# Side-chain swaps in a minibinder against a Roseburia ubiquitin-like domain-containing protein

The target was a ubiquitin-like domain-containing protein from Roseburia.

Target sequence: MEEKVVVEFINDMKQTHVDLEIPLEITANDLVLALNEAYGLGMDTDNIFSCYLVAENPIAFLRGNKTLKEFGIRNGSYIIYRRA

Starting binder sequence: FSKELVEQLFIAVDDFMREMEEESKELREEGRRELLELMRESKESLYRIIRKVEREGSISNYYTFKVLFIIYKSMIRRSLREKLREQ

Structure prediction before any mutation:
């Protein structure tokens, strides 16, 4: 059964935020690619393993092939885009 | 948001699901059943957000739909690919 959580996506560059309901069984790379495409963030995804999002609650760098569940993402987590 | 835009969102979801259902015919019965269940749950979630776009019309809801659609398409394609490899 697919488990979903509501997180807050924060674009720190534009000072915007939105709540998203997303499944935990996706990988960090899945989320990075989807947010990048949907919001036109401008990440260079040719090198996907250098692309990340900052998580809070818990604090983590979301990248790679671990799932959001494995990172401990939960209802109320923040997913933050900052330019490096 | 116009009725035409909202209808295009429903059509996009339906076209993707139809494509995946056709490709799922290569799966054994158990794997196909599992994929179709994932597709059904994903479609329900996508329809829910499209109805919110129609009802409320905010650009934020439209982008939420875009994000979820990209995510669910990736999940469904990956599930199909993995199930094909296992058989």
């Amino acid at each position: 059964m697919e488990e979903k959580v509501v997180v807050e996506f924060i674009n720190d560059m534009k000072q915007t935020h939105v709540d998203l309901e997303i499944p935990l069984e996706i990988t960090a790379n899945d989320l990075v690619l989807a947010l990048n495409e949907a919001y036109g963030l401008g990440m260079d995804t040719d090198n996907i393993f250098s692309c990340y999002l900052v998580a809070e609650n818990p604090i983590a760098f979301l990248r790679g092939n671990k799932t959001l569940k494995e990172f401990g993402i939960r209802n109320g987590s923040y997913i933050i885009y900052r330019r490096a | 948001f116009s009725k035409e835009l909202v209808e295009q969102l429903f059509i996009a979801v339906d076209d993707f699901m139809r494509e995946m259902e056709e490709e799922s015919k290569e799966l054994r019965e158990e794997g196909r059943r599992e994929l179709l269940e994932l597709m059904r749950e994903s479609k329900e979630s996508l329809y829910r957000i499209i109805r919110k776009v129609e009802r409320e019309g905010s650009i934020s809801n439209y982008y939420t739909f875009k994000v979820l659609f990209i995510i669910y398409k990736s999940m469904i394609r990956r599930s199909l690919r993995e199930k094909l490899r296992e058989q």

All structures and binding outcomes here came from computation rather than experiment.

## Trial 1: I70W+I71V

With I70W+I71V, recognition of the target was predicted to deteriorate sharply. On binder helix 3, I70 had rested against target A34, E37 and A38, and I71 against target P23, I26 and A34. The variant could not be placed reliably, so its contacts offered no explanation. Tryptophan may have been too bulky or valine too short. The starting design remained the parent sequence.

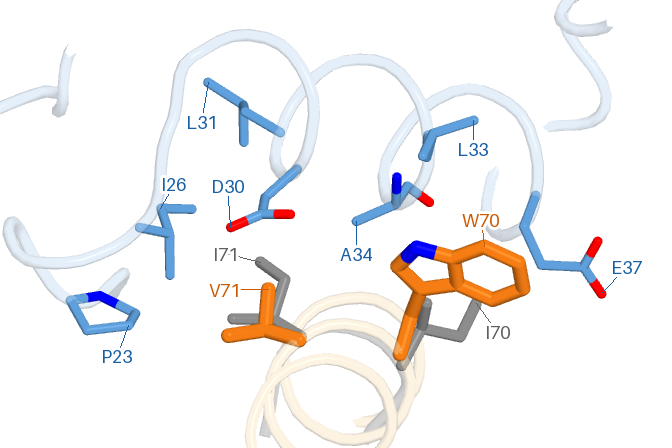
I70W+I71V near target P23, I26, D30, L31, L33, A34 and E37, with old side chains gray, new ones orange and target residues blue. The close-ups each come from a single predicted structure, whose polar contacts are dashed; the discussion ignores those that don't recur across predictions.

## Trial 2: I71M

The I71M variant lost predicted affinity and was dropped. Methionine kept target I26 and A34, gave up P23, and reached I22 and L31. In these surroundings, the extra reach perhaps did not repay the cost of ordering a more flexible side chain.

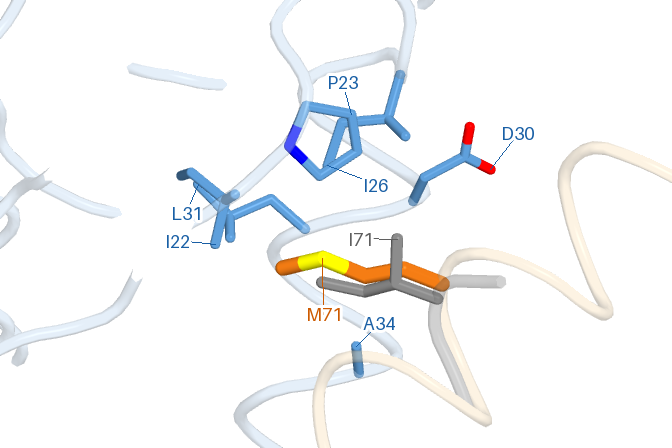
I71M beside target I22, P23, I26, D30, L31 and A34.

## Trial 3: L68F+I70N

There was reason to expect that L68F+I70N made binding much weaker. Binder L68 had only grazed target E21 and I22, while I70 had covered part of the target helix. No dependable bound structure emerged. Polar asparagine plausibly spoiled that packing, though phenylalanine could also have crowded the interface. Neither swap was kept.

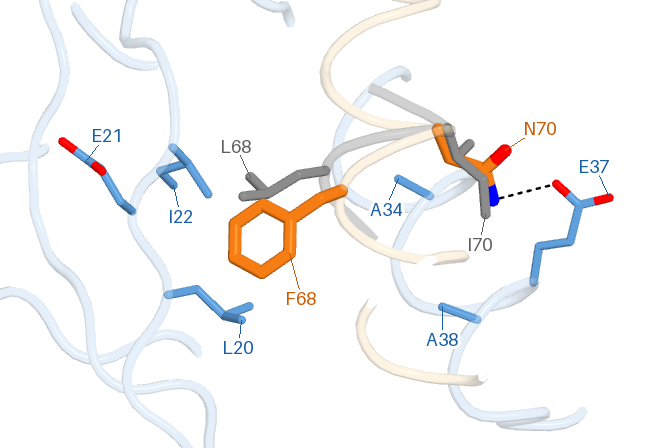
L68F+I70N with target L20, E21, I22, A34, E37 and A38.

## Trial 4: K66R

K66R left the binder's modelled hold on the target about as it was. Lysine had brushed target A38, whereas arginine lay against it and hydrogen-bonded to its backbone. Such a bond may merely have replaced one to water. The parent sequence kept K66.

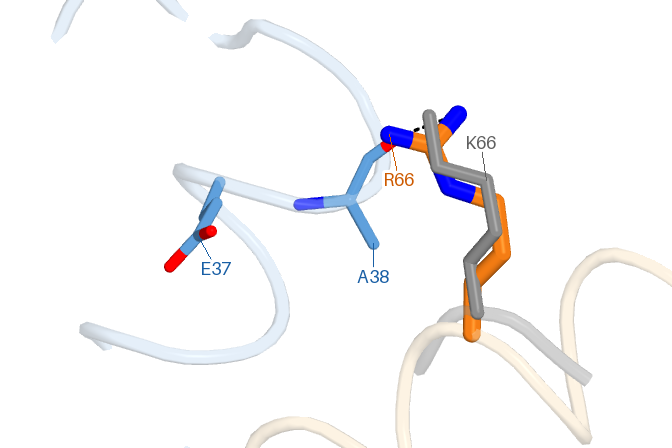
K66R next to target E37 and A38.

## Trial 5: S60P+Y63M

Edited by S60P+Y63M, the binder was expected to bind less strongly, and the pair was discarded. The faint contact between binder S60 and target V18 did not persist with proline, while M63 met target A38 and Y39 as tyrosine had. Proline could have disturbed helix 3, or methionine could have been a poor substitute for a flat ring.

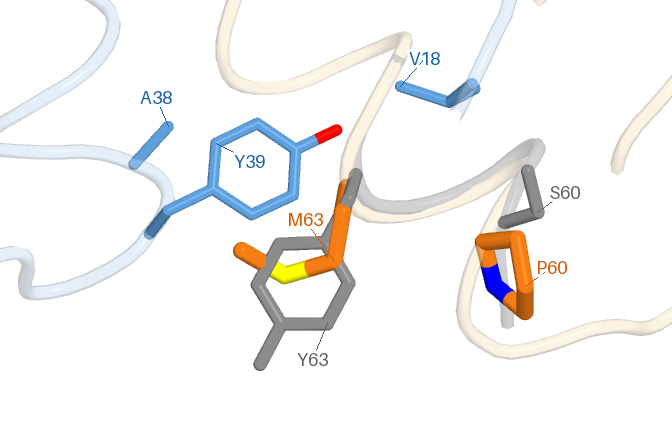
S60P+Y63M with target V18, A38 and Y39.

## Trial 6: T64A+V67A

T64A+V67A likely made a tighter binder than the parent sequence, according to the prediction. Binder T64 had pressed on target L20, and V67 on target L35, A38 and Y39. The alanines only skimmed that surface, and binder Y63 lost target A38, so the contacts did not explain the gain. Alanine favors helices more than β-branched threonine or valine does, and its small size may also have let helix 3 settle more comfortably. Both swaps entered the parent sequence.

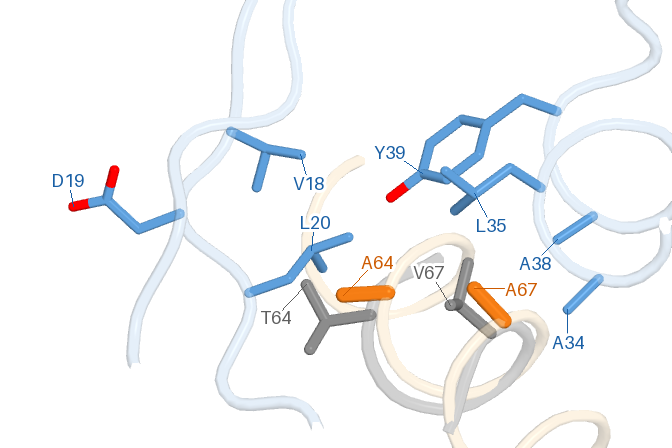
T64A+V67A facing target V18, D19, L20, A34, L35, A38 and Y39.

## Trial 7: S74L

With S74L, recognition of the target was predicted to improve. Serine, on helix 3, had scarcely reached target D30, but leucine nestled against it. Although aspartate is charged, it has carbon atoms that a nonpolar neighbor can cover, and leucine's preference for helices may have helped too. The parent sequence now carried T64A+V67A+S74L.

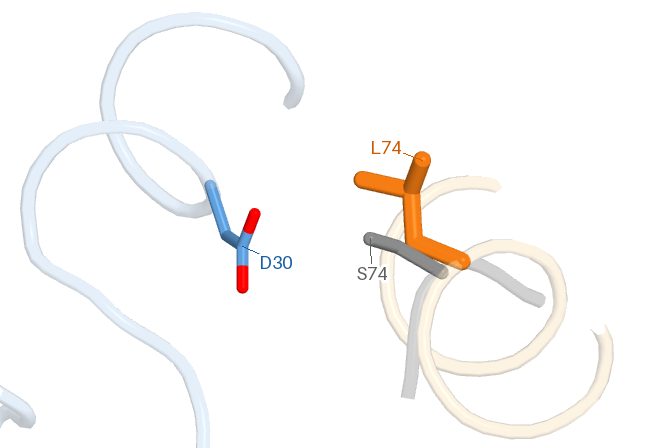
S74L beside target D30.

## Trial 8: R48Y+I70L

The R48Y+I70L variant lost computed affinity and was set aside. R48, on binder helix 2, had formed a salt bridge with target E21, whereas tyrosine found no lasting partner. Binder L70 retained target A34, E37 and A38. Meanwhile, target K4 gained a hydrogen bond with binder S45 and lost contact with binder Y72. The missing salt bridge was the obvious suspect, but leucine's different shape could also have mattered.

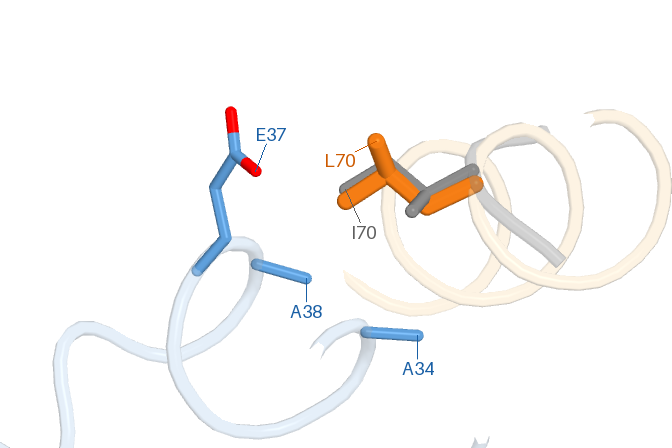
The I70L swap against target A34, E37 and A38.

## Trial 9: S60R

There was reason to expect weaker binding from S60R, so serine stayed. Arginine leaned on target V18, which serine had only grazed, and the added contact did not account for the loss. Possibly, confining a long, charged side chain beside a nonpolar one cost more than it returned.

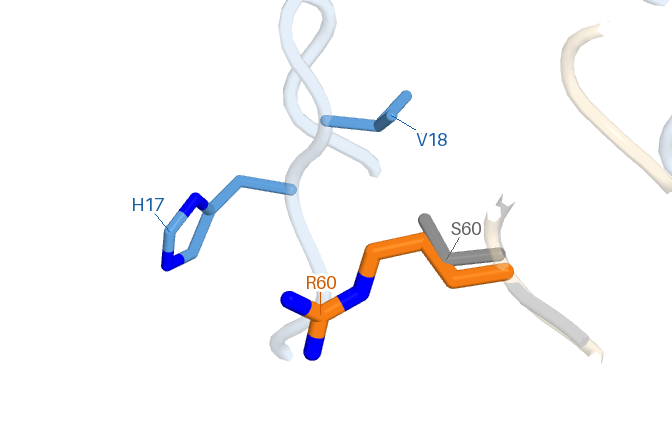
S60R near target H17 and V18.

## Trial 10: I70H

I70H left the modelled hold far looser than that of the parent sequence and was not adopted. Histidine kept target A34 and E37 but lost A38, and a new hydrogen bond from the backbone of binder A64 to target Y39 did not compensate. A polar ring seemed ill suited to this alanine-bearing face of the target helix.

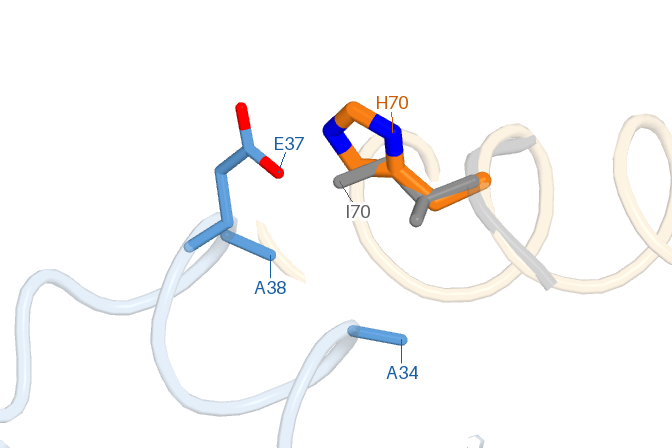
I70H against target A34, E37 and A38.

## Trial 11: I71M

Edited by I71M, the current parent sequence was predicted to bind much more strongly. As in trial 2, methionine traded target P23 for I22 and L31 while keeping I26 and A34, but now it also reached target L35. Binder Y72 shifted from target K4 to E2, gaining a hydrogen bond. Binder I70 lost target A38, and binder R48 came near the like-charged target K4.

The same swap had scored as a loss before T64A, V67A and S74L were present, so its value depended on that background. Perhaps the smaller residue at binder position 67, where valine had once occupied target L35, let methionine reach further into the hydrophobic patch, though no variant isolated this. I71M was carried forward.

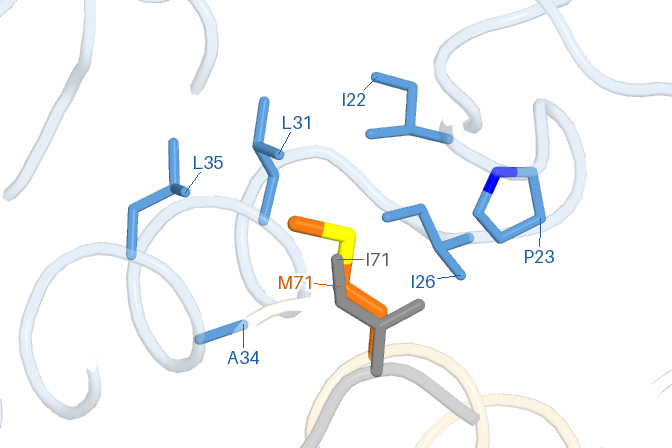
I71M among target I22, P23, I26, L31, A34 and L35.

## Trial 12: K66E+Y72Q

K66E+Y72Q likely made a far looser binder, by the prediction, and was rejected. Binder E66 still lay on target A38. Binder Q72 preserved the hydrogen bond to target E2 but lacked tyrosine's packing on target E2 and P23. Binder L38 and M75 picked up target E2, while binder L68 lost target I22 and binder M71 lost target L31. This suggested that the ring mattered beyond its hydrogen bond, although adding glutamate near an acidic target helix could also have hurt.

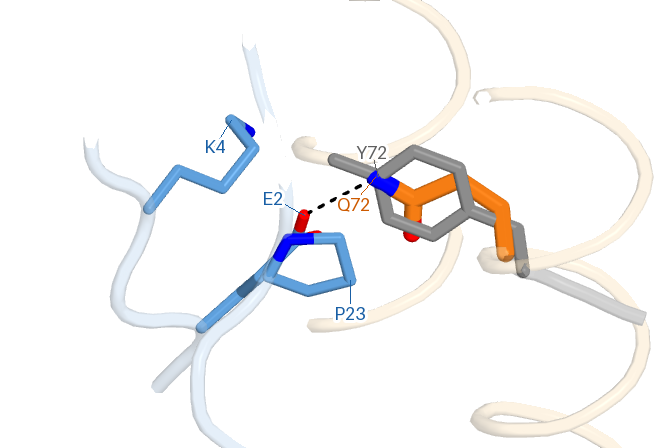
The Y72Q swap with target E2, K4 and P23.

## Trial 13: L68M+L74Q

With L68M+L74Q, recognition was expected to deteriorate greatly. Binder position 68 moved off the hydrophobic target L20 and I22 onto E21. Binder Q74 stayed on target D30 and hydrogen-bonded to its backbone, but lost leucine's contact with target L33. Binder S45 and Y72 gained hydrogen bonds to target E21, with Y72 giving up its bond to target E2. The new polar contacts apparently could not replace nonpolar burial, and both leucines stayed.

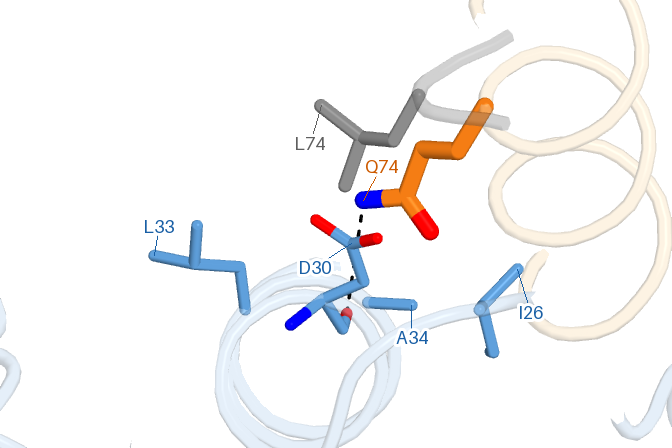
The L74Q swap near target I26, D30, L33 and A34.

## Trial 14: L68H

The L68H variant lost a great deal of predicted affinity and was dropped. Histidine kept target L20 and hydrogen-bonded to the backbone of target E21, but let go of I22. Binder M71 also lost target L35, and binder Y72 no longer rested on target E2. Leucine therefore seemed both to cover the target strand and to support its neighbors' fit.

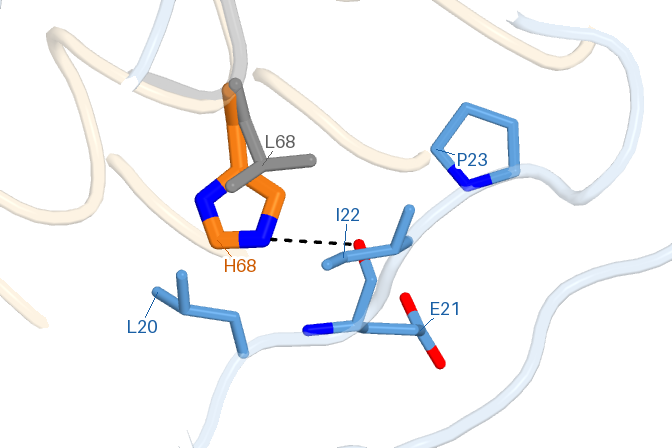
L68H alongside target L20, E21, I22 and P23.

## Trial 15: M75F

There was reason to expect that M75F weakened binding. Methionine had lain across target P23 and I26, whereas phenylalanine kept I26 but exchanged P23 for the acidic target E2 and E25. The rigid ring probably followed this nonpolar surface less well than a flexible chain. The parent sequence kept M75.

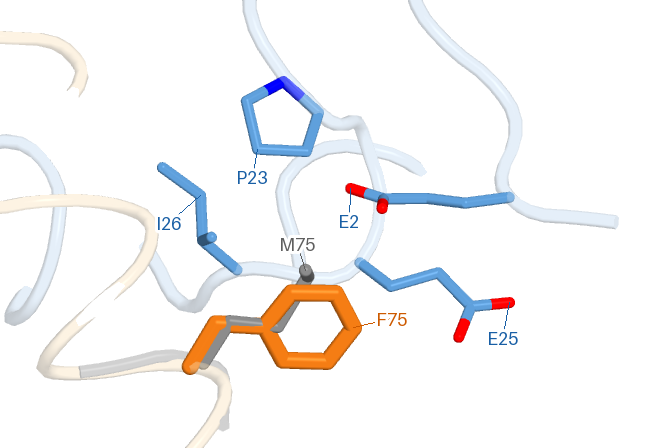
M75F with target E2, P23, E25 and I26.

## Trial 16: Y63F+Y72D

Y63F+Y72D left the computed hold much looser, and neither swap was kept. Binder F63 still met target Y39. Binder D72 formed a salt bridge with target K4, but lost tyrosine's hydrogen bond and packing and put negative charge beside target E2. Binder L38 and M75 gained contact with that glutamate, and M75 lost target I26. Position 72 was the likelier cause, though it was never changed alone.

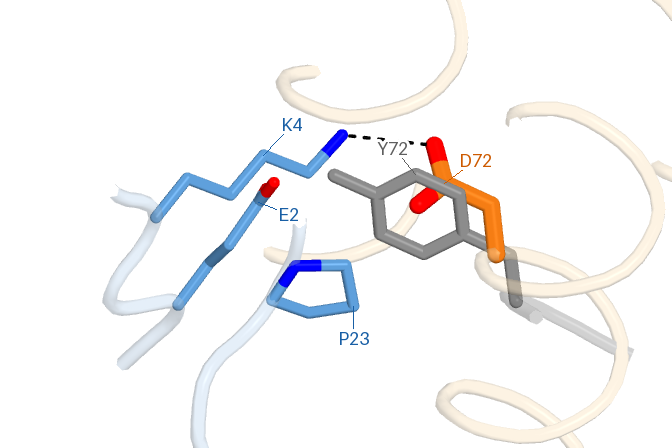
The Y72D swap with target E2, K4 and P23.

## The resulting design and what the target wanted

The best design was T64A+V67A+I71M+S74L, with a confidently modelled interface and far better predicted binding than the start.

Final binder sequence: FSKELVEQLFIAVDDFMREMEEESKELREEGRRELLELMRESKESLYRIIRKVEREGSISNYYAFKALFIMYKLMIRRSLREKLREQ

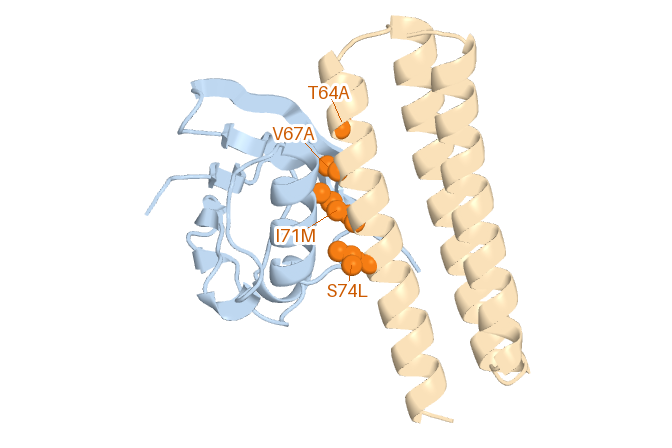
The whole final complex, with the target pale blue, the binder pale orange and the side chains that differ from the start as orange spheres.

The predictions favored a largely nonpolar face on binder helix 3. At its center, M71 reached target I22, I26, L31, A34 and L35, but methionine beat isoleucine only once the binder had small alanines at 64 and 67 and leucine at 74. Around it, they favored leucine at 68 for target L20 and I22, isoleucine at 70 for target A34 and E37, leucine at 74 for target D30 and L33, and flexible methionine at 75 for target P23 and I26.

At the edges, the preferred design kept binder Y72 on target E2 and P23, binder Y63 on target Y39, and salt bridges from binder R48 and R78 to target E21 and D30, respectively. Lysine and arginine served about equally at binder position 66.

The predictions argued against histidine at binder position 68 or 70, arginine at 60 and phenylalanine at 75. Paired swaps also cautioned against removing binder Y72 or R48, or making position 74 polar. Above all, variants that gained a hydrogen bond or salt bridge while giving up nonpolar side chains at the center were predicted to bind less well.